The target is a DUF3846 domain-containing protein from Lachnospiraceae.

Target sequence: MKQEKIQAYLLRVNKLSGVVYKGYLAEVDNILEAEQRYVNYDEPHGLIAVVSITDKIDVICNDEGKLKNFPMNRFFVDDDGGVWDLLVGNAMCVRHNKDGEFTSILPEDIPVIEKHLVPIYPQGLIDYDESEERL

Starting binder sequence: KLRLEEVRGARSPRDIILLRIHGVFGSINRLNRQAKRNVEIVFRSGDGEEVEAAKRDIRRIIDLLGRLYRAAEELLRELEEVER

Folding the sequences together gives this model.
């Protein structure tokens, strides 16, 4: 697959501790590699789900996460405050174009994402230190 | 629909189990919609490769749905245990 560099909004939860992190933007050099490394916690050939939260914004997450008891991350919330699904495990938020290709999240998308993907425990969210993970 | 203000901050084992059950049915609903779209592809497409891919996806979805229903049943048993 050709290299695709996009800005994604990452919603991380630690698989073992269940710690939920604040969302953050990150450059993703290869989205297929990030799906396996980040979304599927380095499990090779893990299944991916793509869940739309708006007509422009998708959430990439593990398709078996509820079967694998991944820790709870956020509620999926509609415009009226109704919870319609539960996000478990790591997620990567992206835009899509009319050809169905994934494209970058823009800074103005962040409030929209946070409105539709609400932390279950809003107090105590921790900043994720990307430099430590990249060592 | 569950209201965000009713469930946010849930910490009791009972409430957590209920949220997980609700989430399992969220996945079931999404997979049902995907399966119906794949059936429509099998009806309409003249591309044999597209049809075979849609059939493979239907088989994958049926397997996931069965596993999700069993997970919901197990969660319901756990709920009943914590309510005793």

All structures and effects on binding here are a prediction model's estimates, not measured results.

The first mutant carries p.Val7Ala and p.Arg11Val in the binder's N-terminal loop, where Val7 packs against target Phe75 and Arg11 against target Tyr121. On the matter of this pair, predicted binding suffers greatly. No reliable pose emerges, perhaps because the shorter side chains cannot reach those aromatic rings.

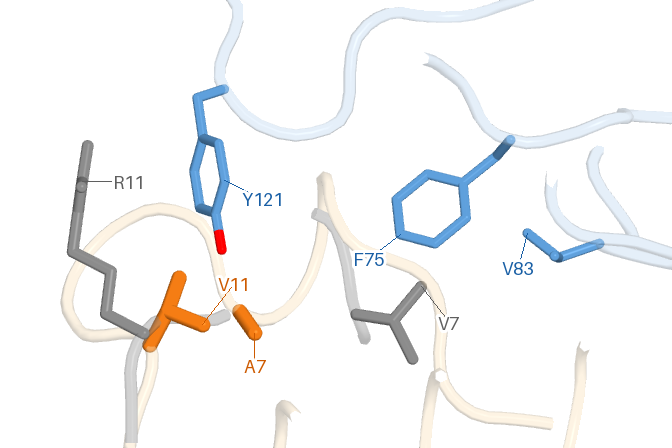
p.Val7Ala and p.Arg11Val overlaid on the parent pose near target Phe75 and Tyr121, with old side chains gray, new ones orange and target residues blue. The close-ups each come from a single predicted structure, whose polar contacts are dashed; the text counts only contacts that most of the models share.

Next come p.Leu2Phe and p.Arg67Lys. Binder Leu2 makes a backbone hydrogen bond with target Val83, while Arg67, in helix 2, forms a salt bridge with target Glu64 and rests on target Leu67. For this mutant, the interface is predicted to bind much worse. Its placement is uncertain; lysine keeps the charge but may lack the necessary reach.

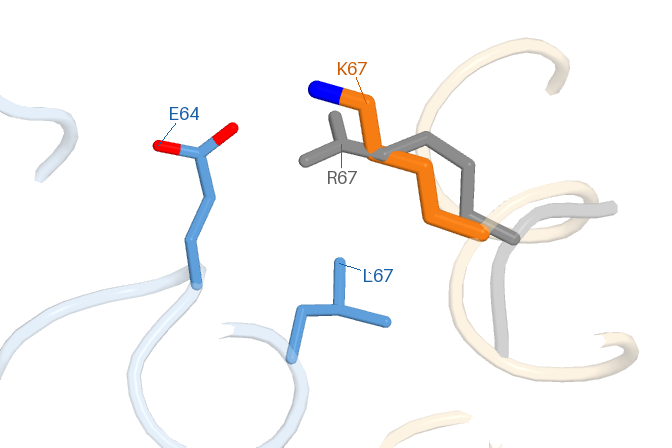
p.Arg67Lys overlaid on the parent pose near target Glu64 and Leu67.

The replacements p.Gly9Ala and p.His22Ser alter a loop glycine whose backbone bonds to target Ile120 and a helix 1 histidine lying against target Val83 and Trp84. Modelled binding with them worsens sharply. Neither new residue keeps a steady contact. Binder Lys1 gains target Val83, but binder Leu4 loses target Phe75 and binder Ala10 loses its bond to target Tyr121. Alanine may restrict the loop, and serine is probably too small to cover the ring's patch.

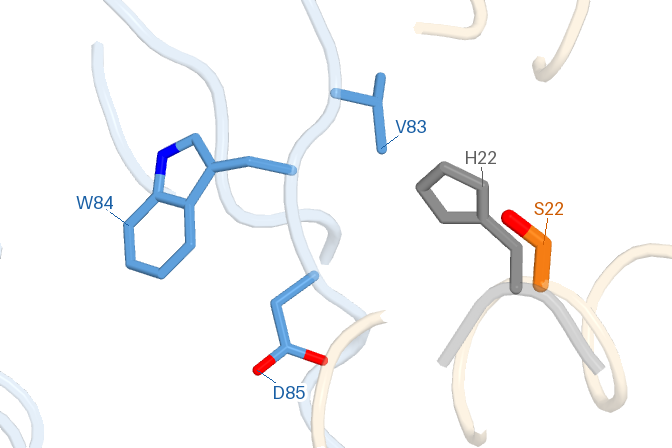
p.His22Ser with target Val83, Trp84 and Asp85.

In helix 1, p.Ser27His and p.Arg30Phe replace a hydrogen-bond partner of target Lys66 and a salt-bridge partner of target Asp63. When they enter the parent sequence, predicted binding declines steeply. The model cannot settle on a pose. Phenylalanine cannot pair with an acid, and histidine may crowd the lysine.

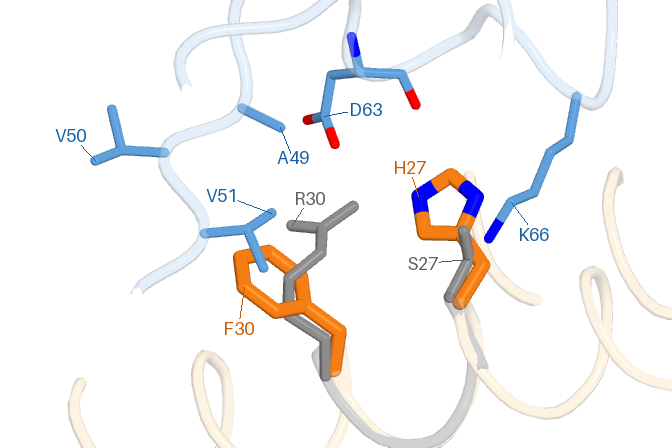
p.Ser27His and p.Arg30Phe overlaid on the parent pose near target Val51, Asp63 and Lys66.

Another mutant combines p.Arg3Gln and p.Leu4Lys. Binder Arg3 touches target Gly81 and hydrogen-bonds to the backbone of target Asp80. Binder Leu4 sits among target Phe75, Val77, Val83 and Val118, its backbone bonded to target Gly81. Looking at this pair, the computed verdict is strongly unfavorable. No dependable complex forms, plausibly because a charge is costly in that hydrophobic patch.

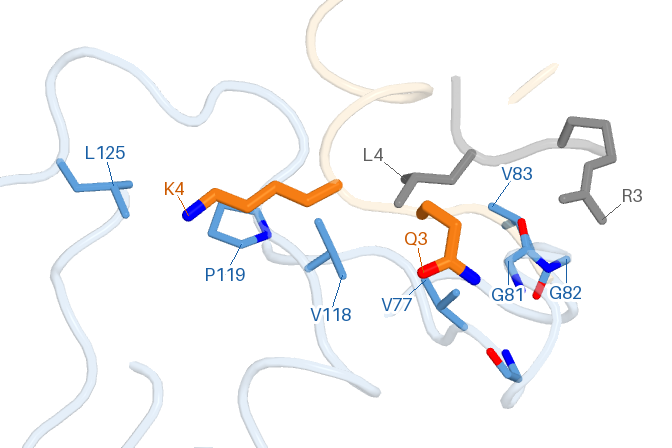
p.Arg3Gln and p.Leu4Lys overlaid on the parent pose near target Val77, Gly81, Val83 and Val118.

With p.Leu2Ser and p.Leu4Ile, the replacements fall on the leucine backbone-bonded to target Val83 and the one in the hydrophobic patch. Under this mutant, interaction is expected to be heavily disfavored. The pose becomes unreliable. Isoleucine is still hydrophobic, but branching next to the backbone may spoil the fit, and serine could contribute too.

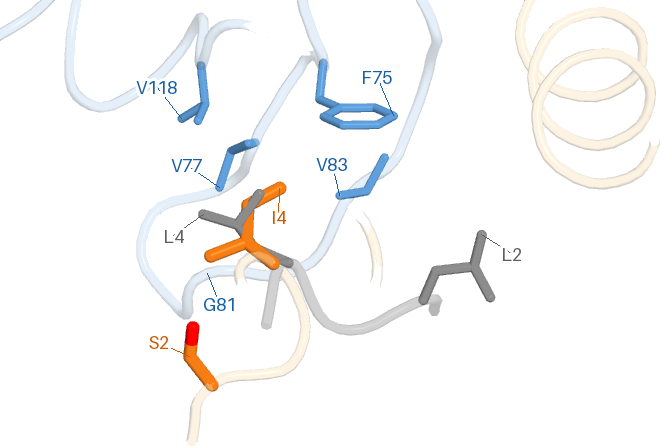
p.Leu2Ser and p.Leu4Ile with target Phe75, Val77, Val83 and Val118.

Next are p.Gly23Ala in helix 1, where the backbone hydrogen-bonds to target Lys66, and p.Leu64Ile in helix 2, which only grazes target Asp63, Glu64 and Leu67. On the matter of these replacements, predicted binding suffers badly. The binder has no clear placement; the close approach at Gly23 may leave no room for even a methyl group.

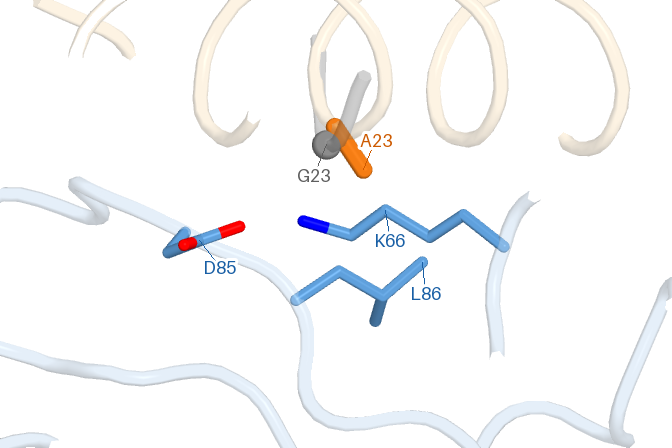
p.Gly23Ala with target Lys66, Asp85 and Leu86.

The pair p.Leu4Trp and p.Arg8Ile changes the hydrophobic-patch leucine and a loop arginine that packs against target Val118 and Pro122 and bonds to the backbone of target Pro119. For this mutant, the interface is predicted to bind better, and it becomes the parent sequence. Trp4 covers target Val77, Gly81 and Val118 and keeps the backbone bond, though it leaves target Phe75 and Val83. Ile8 retains only target Pro122. Binder Arg30 gains target Val51, while binder His22 loses target Trp84. The broad indole and compact isoleucine may suit these nonpolar surfaces, but their contributions cannot be separated.

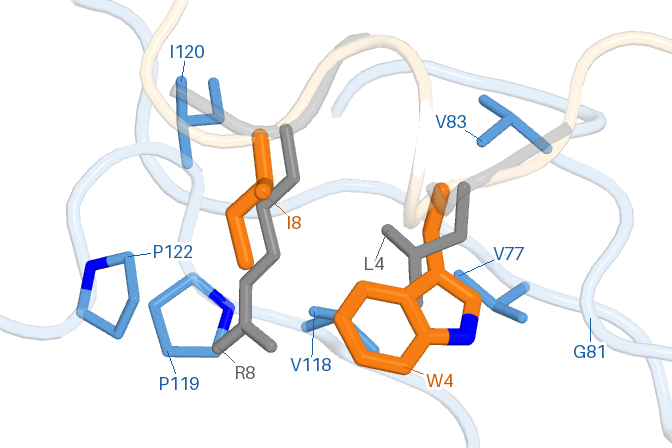
p.Leu4Trp and p.Arg8Ile with target Val77, Gly81, Val118 and Pro122.

On this new parent, p.Glu5Tyr changes a loop residue that just brushes target Gly81, and p.Gly23His changes the glycine bonded to target Lys66. Modelled binding with them worsens greatly. No trustworthy pose appears. As with alanine, a side chain at binder position 23 may push the helix away.

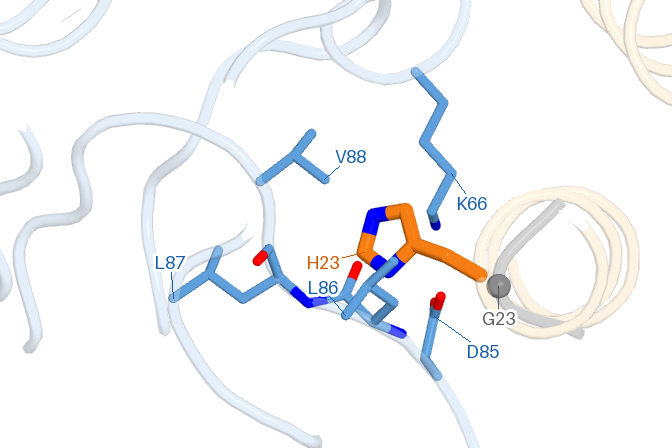
p.Gly23His overlaid on the parent pose near target Lys66, Asp85 and Leu86.

The following mutant has p.Leu2Met, at the backbone link to target Val83, and p.Leu64Phe, at the light contact with target Asp63, Glu64 and Leu67. When both are introduced, predicted binding declines severely. The docking is uncertain, and the parent's contacts do not explain why.

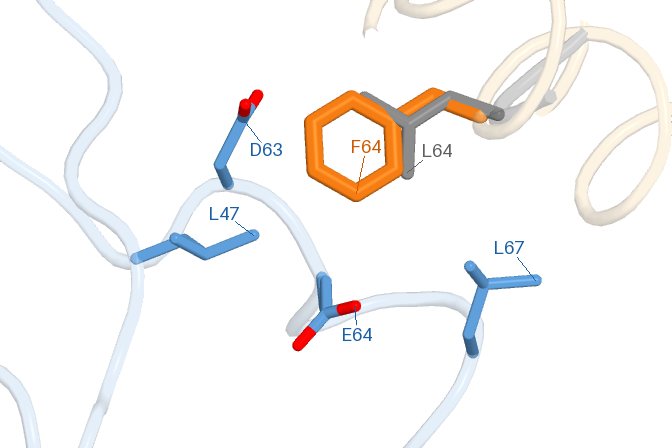
p.Leu64Phe overlaid on the parent pose near target Asp63, Glu64 and Leu67.

In p.Ile8Phe with p.Asn38Asp, the isoleucine rests on target Pro122, while the helix 1 asparagine has no lasting target contact. Looking at this pair, the computed verdict is very unfavorable. No pose is well supported. A rigid ring may fit poorly where arginine and isoleucine are accommodated, though the added charge could also matter.

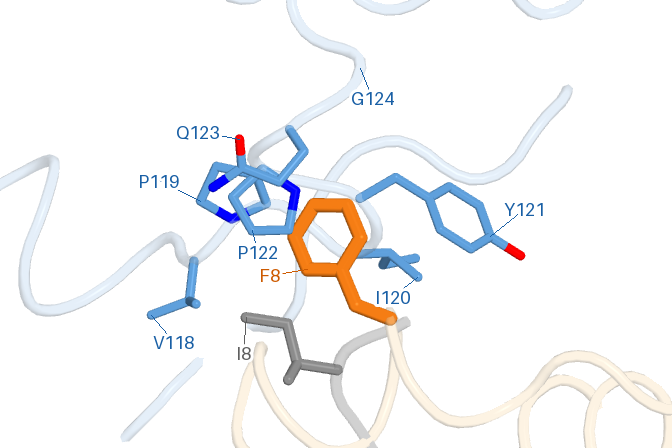
p.Ile8Phe overlaid on the parent pose near target Val118, Tyr121 and Pro122.

Two charge-preserving replacements follow, p.Lys1Arg and p.Glu5Asp. Binder Lys1 forms a salt bridge with target Asp78 and packs against target Gly82; binder Glu5 skims target Gly81. Under this mutant, interaction is expected to be strongly disfavored. The model finds no firm arrangement, which the contacts do not readily explain.

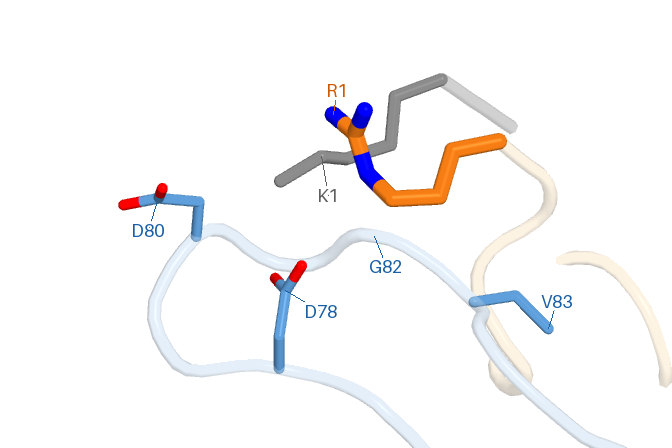
p.Lys1Arg overlaid on the parent pose near target Asp78, Asp80 and Gly82.

The pair p.Arg3Phe and p.Arg67His removes the binder arginine contacting target Asp80 and Gly81 and the one contacting target Glu64 and Leu67. On the matter of these replacements, predicted binding suffers heavily. The binder adopts a different pose, with His67 against target Leu86 and Phe3 lacking a stable partner. Losing polar anchors in both the loop and helix 2 may allow the shift.

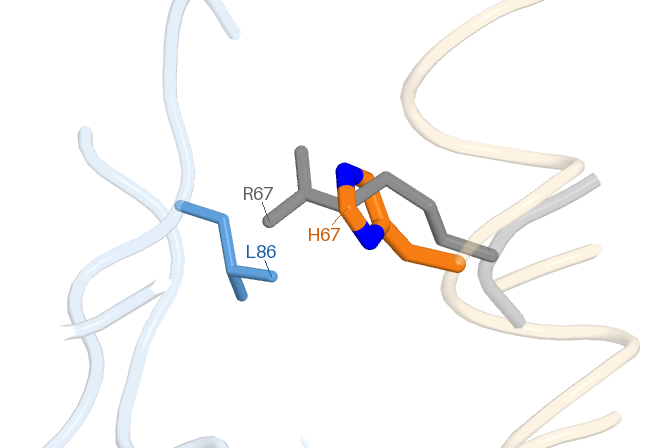
p.Arg67His with target Leu86, the old binder overlaid on the mutant's pose.

Next come p.Arg11Lys and p.Ser27Thr. In this parent, binder Arg11 only grazes target Tyr121, and binder Ser27 both hydrogen-bonds to and packs against target Lys66. For this mutant, the interface is predicted to bind about the same, so the parent sequence stays. Lys11 still grazes the tyrosine, and Thr27 bonds to target Lys66 and Asp85. Binder Val24 now touches target Lys66, but binder Gly23 loses its bond there. Keeping a small hydroxyl side chain probably preserves the site, with gains and losses balancing.

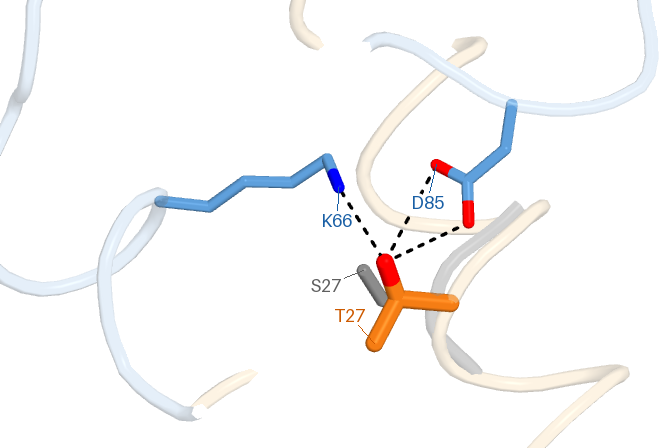
p.Ser27Thr with target Lys66 and Asp85.

The replacements p.Gly9Asp and p.Arg60Glu affect the backbone link to target Ile120 and a helix 2 salt bridge to target Asp63. Modelled binding with them worsens drastically. No credible pose remains. Glutamate probably repels the target's aspartate, and the loop may again need glycine's flexibility.

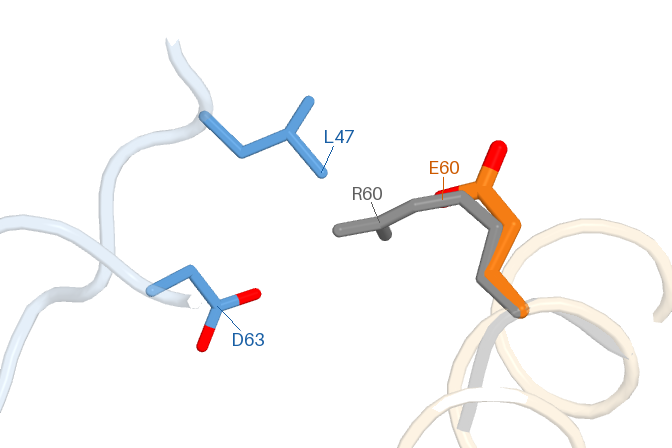
p.Arg60Glu overlaid on the parent pose near target Leu47 and Asp63.

Another mutant pairs p.Lys1Tyr, at the salt bridge to target Asp78, with p.Arg33Val, at a helix 1 position without a consistent target contact. When they enter the parent sequence, predicted binding declines sharply. Placement is unreliable. Losing the salt bridge may contribute, but the Arg1 mutant also fared poorly, so charge alone is an incomplete explanation.

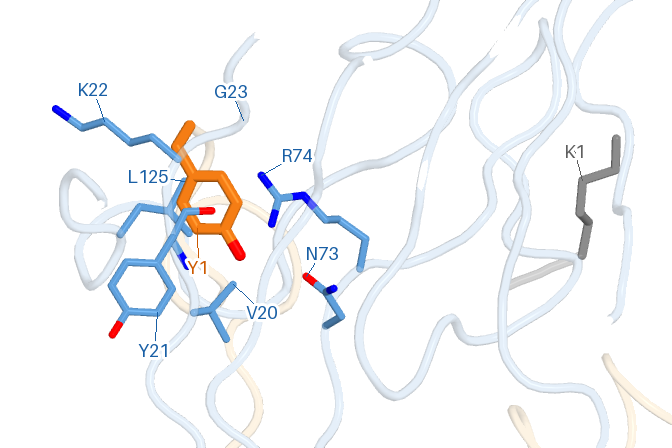
p.Lys1Tyr overlaid on the parent pose near target Tyr21, Lys22, Asn73 and Arg74.

With p.Gly9Ala and p.Leu68Arg, the glycine bonded to target Ile120 changes alongside a helix 2 leucine resting on target Leu67. Looking at this pair, the computed verdict is deeply unfavorable. The pose is unresolved. Arginine puts charge into a leucine-to-leucine contact, and alanine may constrain the loop.

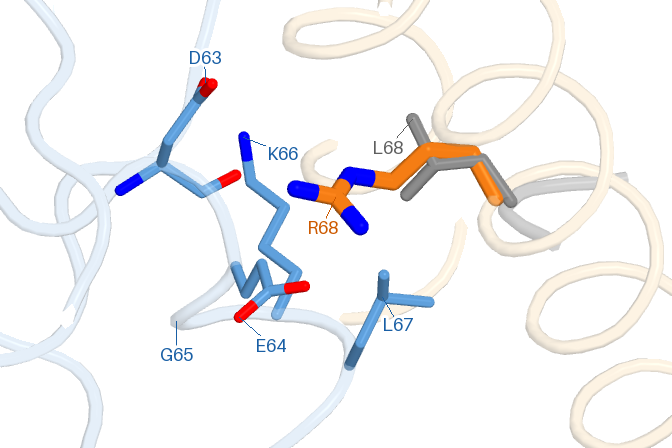
p.Leu68Arg overlaid on the parent pose near target Glu64, Lys66 and Leu67.

The pair p.Lys1Met and p.Trp4Ile replaces the binder lysine at target Asp78 and Gly82 and the tryptophan over target Val77, Gly81 and Val118. Under this mutant, interaction is expected to be greatly disfavored. No convincing complex emerges. Methionine cannot form the salt bridge, and isoleucine may again be the wrong shape for the patch.

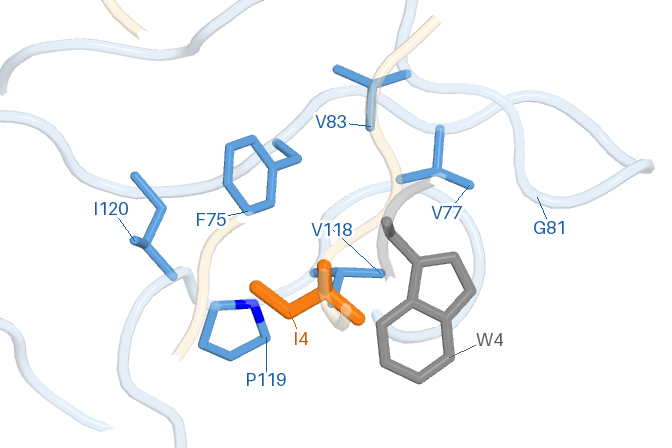
p.Trp4Ile overlaid on the parent pose near target Val77, Gly81 and Val118.

In helix 1, p.Ile16Val and p.His22Phe change residues packed against target Met72 and Val83, respectively. On the matter of these replacements, predicted binding improves, and the mutant becomes the parent sequence. Val16 keeps target Met72, while Phe22 spreads across target Val83, Trp84 and Asp85. Binder Leu19 gains target Met72, and binder Arg30 loses target Val51. A nonpolar ring plausibly covers this strand better than histidine or serine, though the valine may share the credit.

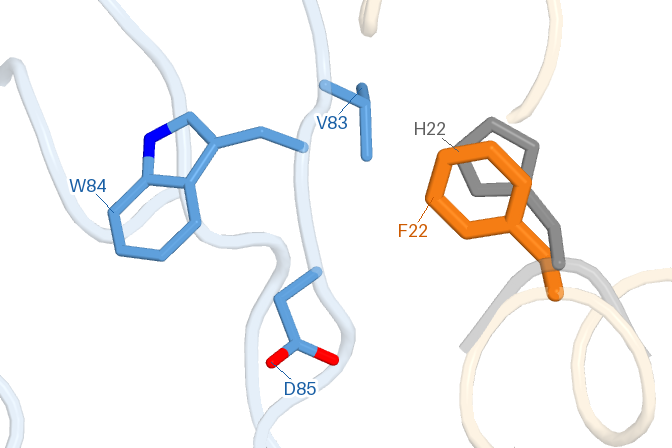
p.His22Phe with target Val83, Trp84 and Asp85.

The best design carries p.Leu4Trp, p.Arg8Ile, p.Ile16Val and p.His22Phe. It is predicted to bind far better than the starting design, with a confidently modelled interface.

Final binder sequence: KLRWEEVIGARSPRDVILLRIFGVFGSINRLNRQAKRNVEIVFRSGDGEEVEAAKRDIRRIIDLLGRLYRAAEELLRELEEVER

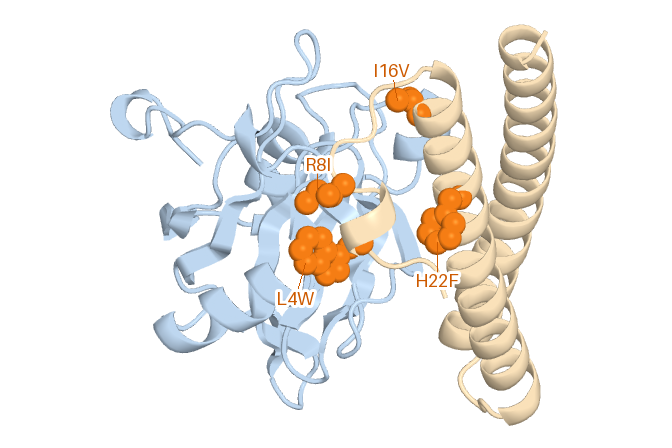
The final complex, with the target pale blue, the binder pale orange and side chains that differ from the start as orange spheres.

For this target, the predictions favor a binder loop held by backbone hydrogen bonds to target Gly81, Val83, Ile120 and Tyr121. Nonpolar side chains fill out the interface: binder Trp4 over target Val77 and Val118, Val7 and Leu19 on target Phe75, Ile8 on target Pro122, Val16 on target Met72, Phe22 on target Val83 and Trp84, and Leu68 on target Leu67.

They also favor positive residues facing the target's acids: binder Lys1 at target Asp78 and Asp80, Arg30 and Arg60 at target Asp63, and Arg67 at target Glu64. Binder position 27 suits a small hydroxyl side chain beside target Lys66, and binder Leu2, Arg3, Gly9 and Gly23 appear best retained.

The predictions argue against adding side chains at those glycines, placing lysine or isoleucine at binder position 4, shrinking the ring at position 22, and removing or reversing the paired charges. Because every mutant carries two replacements, each preference for a single position remains an inference.